# Mutating an antibody Fv against a DUF4911 protein

The binder covers a mostly β-strand surface on the DUF4911 domain-containing protein from a Clostridiales bacterium. One end of this patch is largely hydrophobic and borders a helix, while the other carries a run of arginines.

Target sequence: MRSLEVLRRRTQLGDTDCTLVYFITVDDIADAATELRFESYGVGITICERDETAVVRCVTQSSLSVFELVRKLHDHTVTPVTVADVVYDWLACCEAAS

Starting Fv: VH: QVQLQESGPGLVAPSQSLSITCTVSGFSLTDYSVNWVRQPPGKGLEWLGMIYLAGVTEYNSALKSRLSISKDNSKSQVFLKMNSLHTDDTARYYCARSEDDTINYWGQGTTLTVSS VL: DIVLTQSPASLSASVGETVTITCRASGNVRTWLAWYQQKQGKSPQLLVYSASKLADGVPSRFSGSGSGTQYSLKINSLQPEDFGSYYCQHDYDPPWTFGGGTKLEIK

Co-folded model of the target and the binder:
Amino acid sequence: MRSLEVLRRRTQLGDTDCTLVYFITVDDIADAATELRFESYGVGITICERDETAVVRCVTQSSLSVFELVRKLHDHTVTPVTVADVVYDWLACCEAAS
Amino acid sequence: QVQLQESGPGLVAPSQSLSITCTVSGFSLTDYSVNWVRQPPGKGLEWLGMIYLAGVTEYNSALKSRLSISKDNSKSQVFLKMNSLHTDDTARYYCARSEDDTINYWGQGTTLTVSS
Amino acid sequence: DIVLTQSPASLSASVGETVTITCRASGNVRTWLAWYQQKQGKSPQLLVYSASKLADGVPSRFSGSGSGTQYSLKINSLQPEDFGSYYCQHDYDPPWTFGGGTKLEIK
């Protein structure tokens, strides 16, 4: 699993000022049945000041879709605690058939 | 050793386009964001925009319609393009690395003169 | 966009004096504010980040302070090498902006 920082947001969570780092994860997948190799993309969020991280791996094979998802997570100030629920709602609603 | 070096055309006519290249060394563009900042002669600093590690960009609101920032990680190069130049765009143009959103290394800058 | 207003625009002082430069933000930047020094003909250099943290190699006679919309840079015991221009800059949410600058001249 590799990760790449995409966006940052500085905000206040409770009484503390925080830096949220929004990143993608990349997993290299080898499908034994087809011998195909491909990348699967996930998302993650870190609160730097709290050393708090959550990752949802292997969300989509579309790099375009994962960047759009990360932008939405950033724009709505999604936190590590809620990221999994937000991603699963996105998959149920918004991800077109892959 | 961290270095950034800007190169550009020097002199450009009004209404033309600017293209400036920032060549970096001592770090990878996959690890740090890069900013563009300009300074008109005898005036203050103006932030133009930045490109994040994954290639997402942010721009100065007043200049957004004329600016484009891109990069080539394999060549260690960041590019600034600006369209529809005015004489007011005459300035020294810097590229600068930020670490955790703090700009901490600057190039020497390259001068652009917009004149007919 | 957040506008940063520096004062004074220019300042003249003698070696050994203490000077203070102020930066007022049009909105709360939550201590995400940096200070830069620019000597004549040179690139800017980082002095202070996060309102009060000194960058590596910066002499302890420099100090930053402030919160909310009001920030200050203080230079104790002014030295000849301190002349030049000083800029504040916020690195809260983009777009980022610089203050108008303060020119410090040594008498």
């Amino acid at each position: 699993m590799r990760s790449l920082e995409v966006l940052r947001r500085r905000t206040q969570l409770g009484d503390t000022d925080c830096t949220l780092v929004y990143f993608i994860t990349v997993d290299d997948i080898a499908d034994a049945a087809t011998e195909l190799r491909f990348e699967s993309y996930g998302v993650g969020i870190t609160i730097c000041e709290r050393d708090e991280t959550a990752v949802v791996r292997c969300v989509t094979q579309s790099s375009l879709s994962v960047f759009e998802l990360v932008r939405k997570l950033h724009d709505h100030t999604v936190t590590p605690v809620t990221v999994a629920d937000v991603v699963y709602d996105w998959l149920a609603c918004c991800e077109a058939a892959s | 050793q961290v270095q950034l070096q800007e190169s550009g055309p020097g002199l450009v006519a009004p209404s033309q386009s600017l293209s400036i290249t920032c060549t970096v060394s001592g770090f990878s563009l996959t690890d740090y964001s890069v900013n563009w900042v300009r300074q008109p002669p005898g005036k203050g600093l103006e932030w133009l925009g930045m490109i994040y590690l994954a290639g997402v960009t942010e721009y100065n609101s007043a200049l957004k319609s004329r600016l484009s920032i891109s990069k080539d990680n394999s060549k260690s190069q960041v590019f600034l393009k600006m369209n529809s130049l005015h004489t007011d765009d005459t300035a020294r143009y810097y590229c600068a690395r930020s670490e955790d959103d703090t700009i901490n290394y600057w190039g020497q800058g390259t001068t652009l003169t917009v004149s007919s | 966009d957040i506008v940063l207003t520096q004062s004074p625009a220019s300042l003249s002082a003698s070696v050994g004096e203490t000077v203070t430069i102020t930066c007022r933000a049009s909105g709360n930047v939550r201590t995400w504010l940096a200070w830069y020094q620019q000597k004549q003909g040179k690139s800017p250099q980082l002095l202070v980040y996060s309102a009060s943290k000194l960058a590596d190699g910066v002499p302890s006679r420099f100090s930053g302070s402030g919160s909310g919309t009001q920030y200050s840079l203080k230079i104790n015991s002014l030295q000849p090498e301190d002349f030049g221009s000083y800029y504040c800059q916020h690195d809260y949410d983009p777009p980022w902006t610089f203050g108008g600058g303060t020119k410090l001249e040594i008498k």

All structures and binding outcomes here are computed predictions, and none has been measured. H: and L: mark the binder's heavy and light chains, numbered sequentially rather than by an antibody scheme. Residues without a prefix belong to the target. Each variant is built on the best design so far and compared with it.

## The CDR loops around the strand

The predicted effect of H:D31K on binding is unfavorable. This CDR-H1 aspartate has no consistent target contact, and the lysine variant cannot be placed reliably, so contacts don't explain the result. Extra positive charge may be unwelcome near an arginine-rich surface.

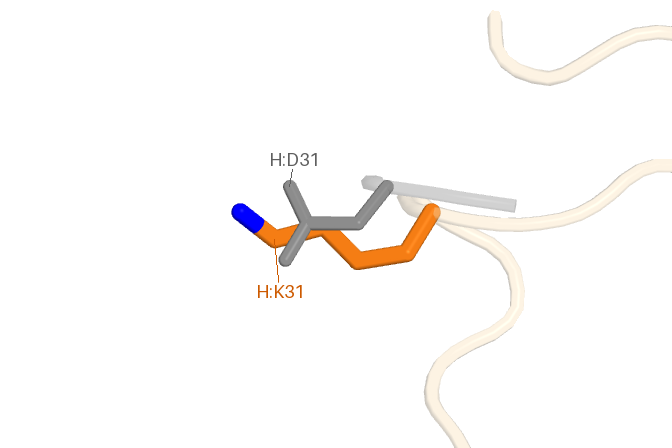
H:D31K, with the old side chain gray and the new one orange; target residues, blue in close-ups, are too distant to appear here. Only one of the repeated predictions is pictured each time, with dashes for its possible hydrogen bonds; some don't hold up in repeat predictions, and the text doesn't count them.

The H:Y52F/L:D91G variant looks like a worse binder than the starting design in the model, which finds no convincing pose. H:Y52 in CDR-H2 originally rests against L7, and L:D91 in CDR-L3 holds R10 through a salt bridge and a backbone hydrogen bond. Losing that carboxylate is a plausible cost, but it can't be separated from losing the tyrosine hydroxyl.

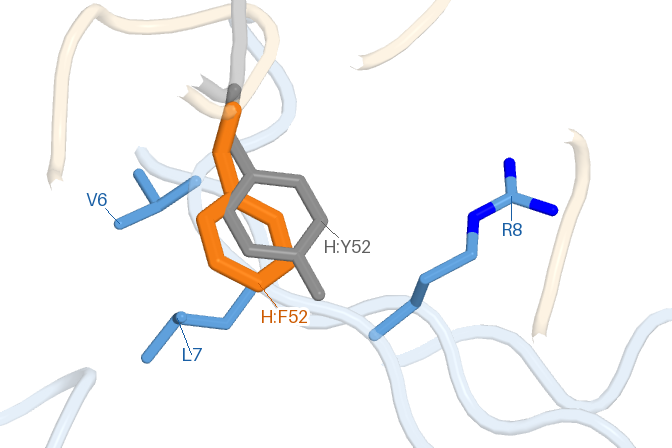
H:Y52F beside target V6, L7 and R8.

Under L:D93Y, the interface is expected to weaken. Tyrosine cannot replace this CDR-L3 aspartate's salt bridge to R9, and it needs more room. Either could matter, since the variant's binding geometry is uncertain.

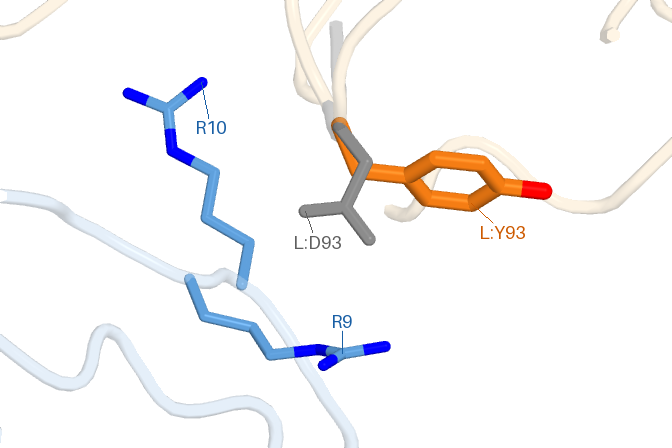
L:D93Y with target R9 and R10.

The L:W32Q variant is predicted to bind less avidly than the starting design. The CDR-L1 tryptophan lies against R10, and aromatic faces are good partners for arginine. Glutamine removes that face, though there is no dependable pose to show what it does instead.

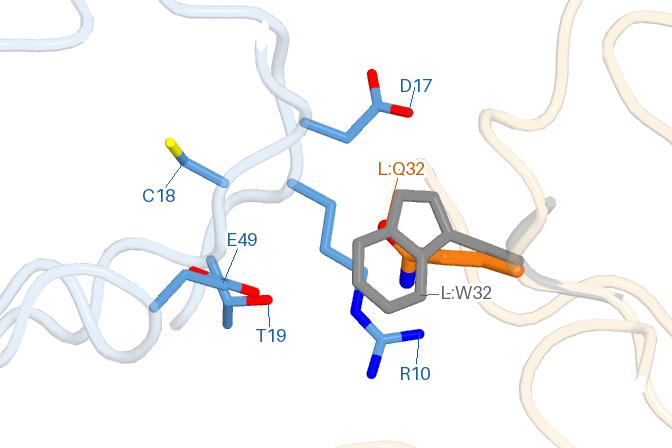
L:W32Q laid onto the earlier design's pose, near target R10, D17, T19 and E49.

For H:E58Q, the computed effect on binding is neutral, and the mutation is not kept. This CDR-H2 position gives up a salt bridge to R71 and only grazes L7. Meanwhile, L:Y92 gains a hydrogen bond to the R10 backbone and L:D93 packs against R9. Either the bridge is worth little or these gains offset it.

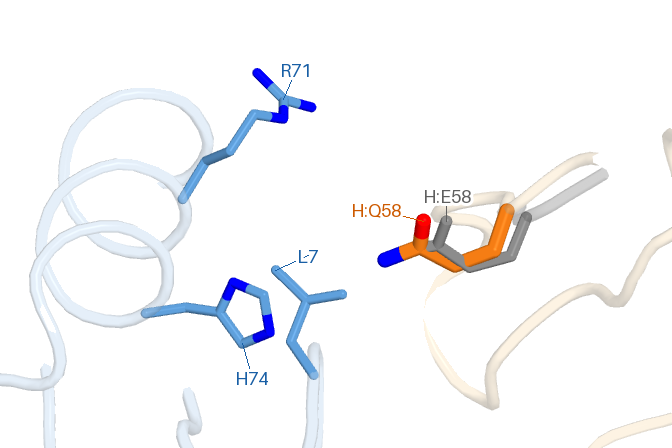
H:E58Q with target L7, R71 and H74.

As modelled, H:D101G/L:Y92W looks like a poorer binder, so the starting design remains the best so far. H:D101 in CDR-H3 originally touches R8 and forms a salt bridge with R10, which L:Y92 also contacts. Glycine strips away a side chain while tryptophan adds bulk, and without a trustworthy pose neither can be singled out.

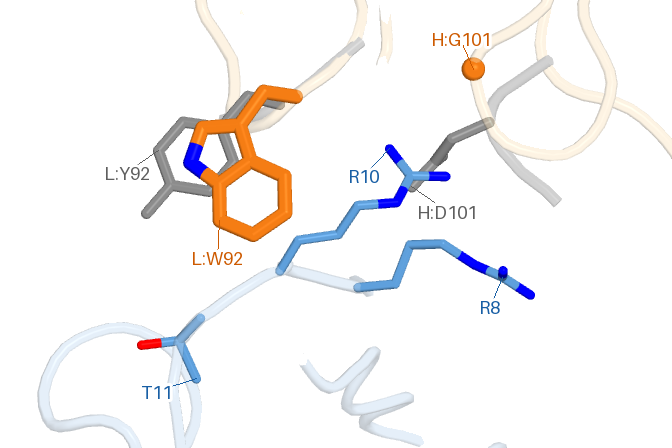
H:D101G and L:Y92W around target R8, R10 and T11.

## CDR-H2 and the start of the target strand

Under H:L53P/L:T31K, the predicted interface becomes much stronger, and both mutations are carried forward. Proline contacts E5 as leucine did, while neither residue at light position 31 steadily touches the target. Elsewhere, H:T30 gains packing against L4 and H:D101 adds a salt bridge to R8. The H:E58 bridge to R71 and the H:D100 backbone hydrogen bond to R10 are lost.

Proline restricts the backbone, so it may hold CDR-H2 in a useful shape next to H:A54, which pairs its backbone with that of E5. That is an inference, as the two mutations arrive together.

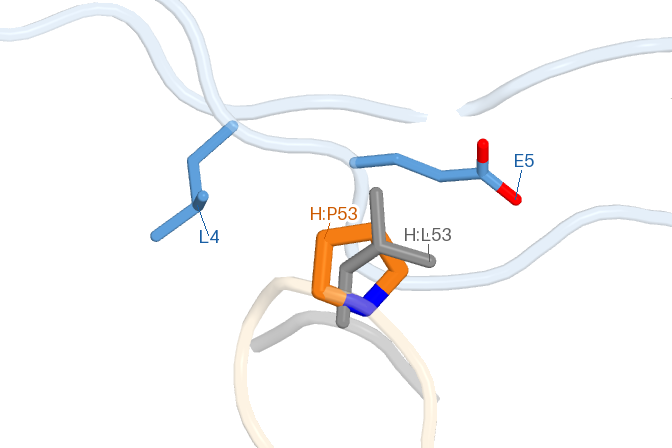
H:L53P beside target L4 and E5.

The H:P53Q/H:D101E variant is expected to bind far less avidly than the best design so far. Glutamine adds a hydrogen bond to E5, and the longer glutamate keeps the R10 salt bridge but loses the one to R8. The new hydrogen bond apparently cannot pay for the other changes, which include losing proline's rigidity.

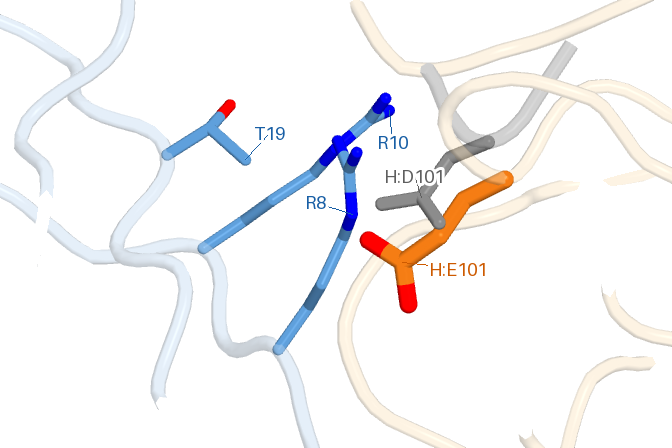
H:D101E with target R8, R10 and T19.

The modelled effect of H:P53L/H:T102V on binding is strongly unfavorable. Leucine still touches E5, and heavy position 102 has no stable contact before or after. However, H:T30 loses L4, H:Y52 loses V6, and H:D101 loses its bridge to R8. Because L:K31 is still present, this points toward proline as the source of the earlier gain, although H:T102V could carry its own penalty.

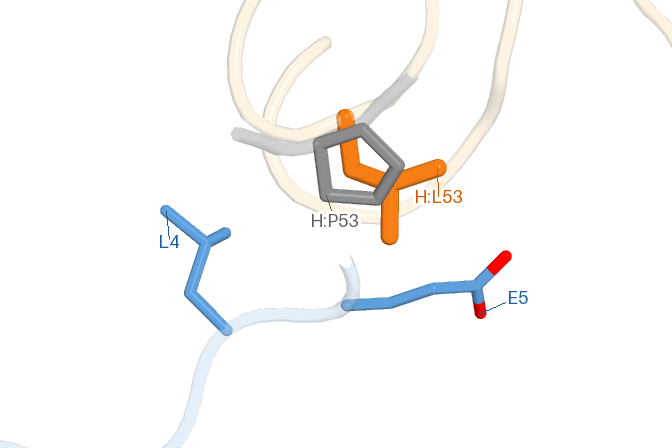
H:P53L next to target L4 and E5.

The H:P53N/L:D93T variant looks like a weaker binder in the prediction. Asparagine keeps the E5 contact, but the neighboring packing on L4 and V6 disappears again, consistent with proline organizing its surroundings. Threonine also drops the hydrogen bond that L:D93 now makes to the R10 backbone.

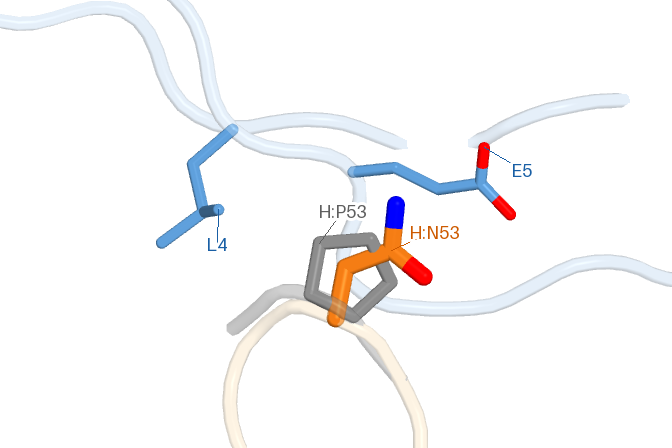
H:P53N with target L4 and E5.

With H:Y52K/H:P53N, the computed interface becomes much weaker. Tyrosine packs against V6 and L7, whereas lysine only brushes those residues and R8. A flexible cation seems a poor substitute for a ring between hydrophobic residues and an arginine. Asparagine still meets E5 but may share the blame, and contacts from H:T30 to L4 and from H:D101 and L:D93 to R10 are also lost.

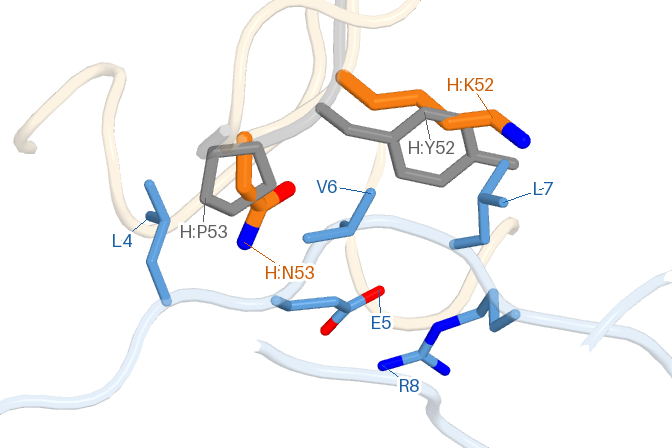
H:Y52K and H:P53N along target L4 through R8.

## Side chains facing the arginines and the hydrophobic patch

The H:D101W variant is predicted to bind more avidly and becomes the best design so far. It trades salt bridges to R8 and R10 for tryptophan packing across R8, R9 and R10. Exposed salt bridges often yield little after the cost of shedding water, while an indole offers broad packing and possible cation–π interactions. A basic patch need not be met with acids everywhere.

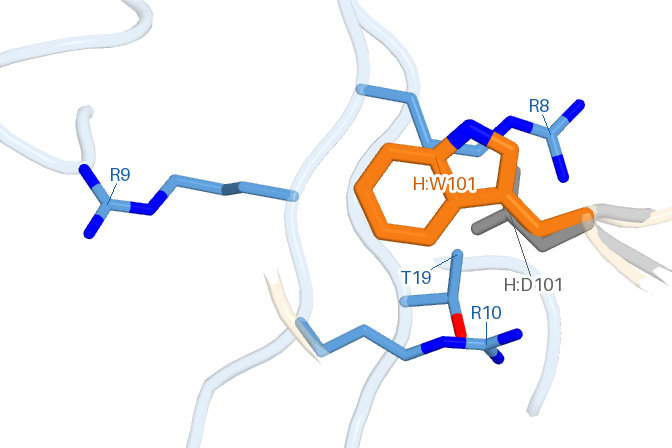
H:D101W with target R8, R9, R10 and T19.

H:V56Y/L:W32S has a strongly unfavorable predicted effect on binding. In CDR-H2, valine contacts L7 and F67, while tyrosine contacts V6 and L7 and loses the helix residue F67. Serine still touches R10 and adds a hydrogen bond to it, but offers no aromatic face. Either change could be responsible.

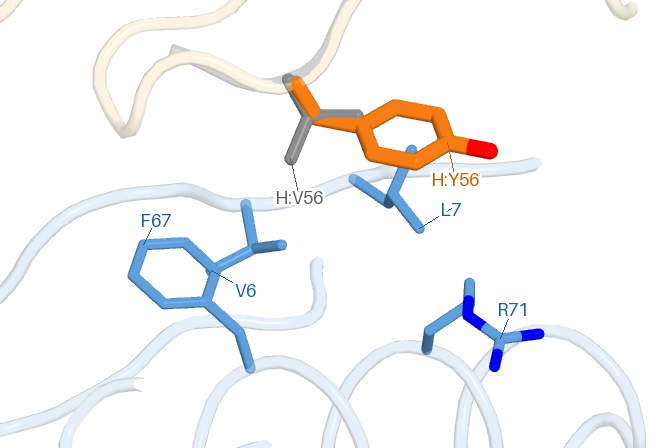
H:V56Y among target V6, L7, F67 and R71.

The H:Y52I variant looks like a far worse binder in the model. Tyrosine now spans E5, V6 and L7, and with isoleucine no reliable complex emerges. This single mutation suggests that hydrophobicity alone cannot replace tyrosine's shape and reach.

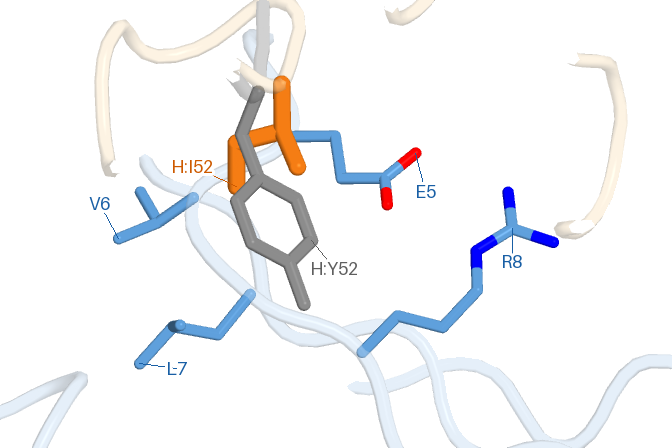
H:Y52I laid onto the earlier design's pose, with target E5, V6, L7 and R8.

## CDR-L3 and the heavy-chain loops

Under L:Y92N, the interface is expected to be neither stronger nor weaker, and tyrosine stays. Asparagine gives up most of the packing on R10, while L:W32 gains contact with D17. This ring appears more dispensable than that of L:W32, although both touch the same arginine.

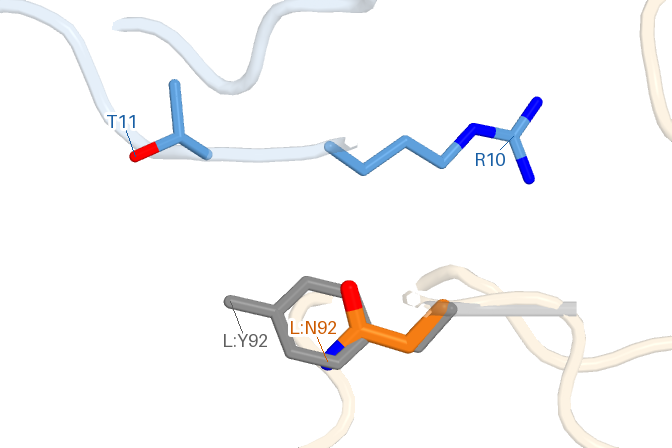
L:Y92N beside target R10 and T11.

The H:P53S/L:D93E variant is predicted to bind less avidly than the best design so far. Glutamate preserves the aspartate's packing on R9 and hydrogen bond to the R10 backbone. Proline now touches both L4 and E5, whereas serine reaches only E5, making it the likelier, though unproven, cause.

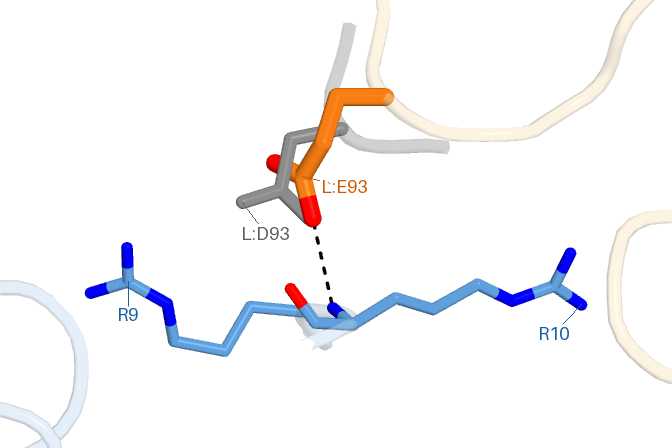
L:D93E with target R9 and R10.

The computed effect of H:I103L/L:W96F on binding is favorable, and both mutations are kept. Neither position, in CDR-H3 and CDR-L3 respectively, holds a steady target contact before or after. H:D100 gains a salt bridge to R10, while H:W101 loses R9 and L:D93 loses its R9 and R10 contacts. An indirect adjustment of the loops is possible, but the contacts don't clearly explain the gain or assign it to either mutation.

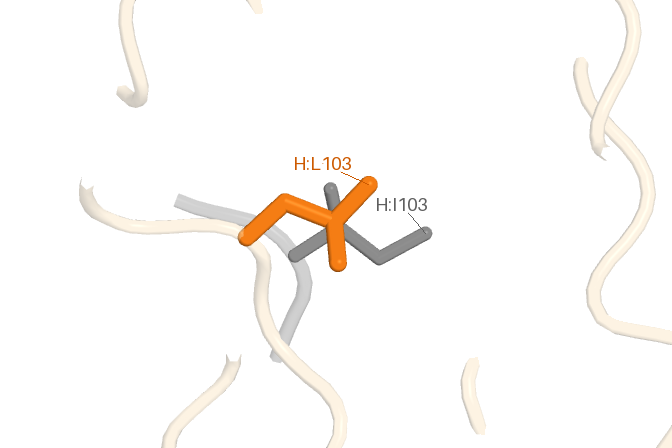
H:I103L, with no target residue close enough to be drawn.

## The whole interface

The best design overall carries H:L53P/H:D101W/H:I103L/L:T31K/L:W96F. Its interface is confidently modelled, and its predicted binding is far better than that of the starting Fv.

Final Fv: VH: QVQLQESGPGLVAPSQSLSITCTVSGFSLTDYSVNWVRQPPGKGLEWLGMIYPAGVTEYNSALKSRLSISKDNSKSQVFLKMNSLHTDDTARYYCARSEDWTLNYWGQGTTLTVSS VL: DIVLTQSPASLSASVGETVTITCRASGNVRKWLAWYQQKQGKSPQLLVYSASKLADGVPSRFSGSGSGTQYSLKINSLQPEDFGSYYCQHDYDPPFTFGGGTKLEIK

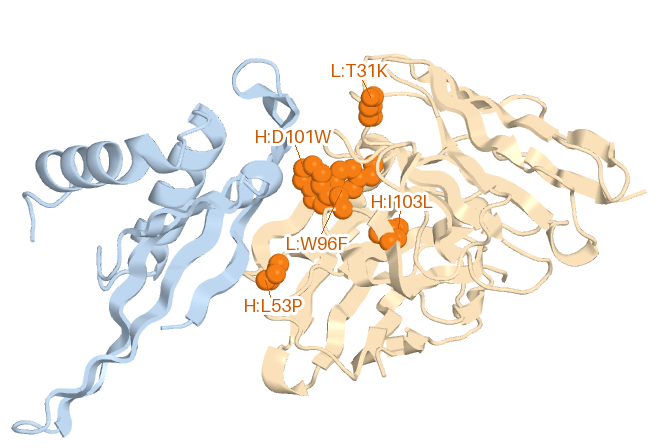
The final complex, with the target pale blue, the binder pale orange, and side chains that differ from the start as orange spheres.

At the hydrophobic end, the predictions favor tyrosine at H:52 along E5 to L7, and proline at H:53, although every replacement of that proline comes with a second mutation. Compact H:A54 and H:V56 reach F67, with H:A54 also bonding to the strand backbone, and H:T30 covers L4.

At the arginine end, they favor a mix of aromatic faces and acids. H:W101 and L:W32 supply packing, H:D100 and L:D91 supply salt bridges, and L:R30 reaches Q12 and D17. The roles of those charged residues rest mainly on modelled contacts. H:E58 and L:Y92 each tolerate an amide replacement.

The predictions argue against removing the rings at H:52 and L:32, giving up the H:53 proline, or introducing tyrosine at L:93 or lysine at H:31. They also discourage choosing a variant just because it adds a hydrogen bond.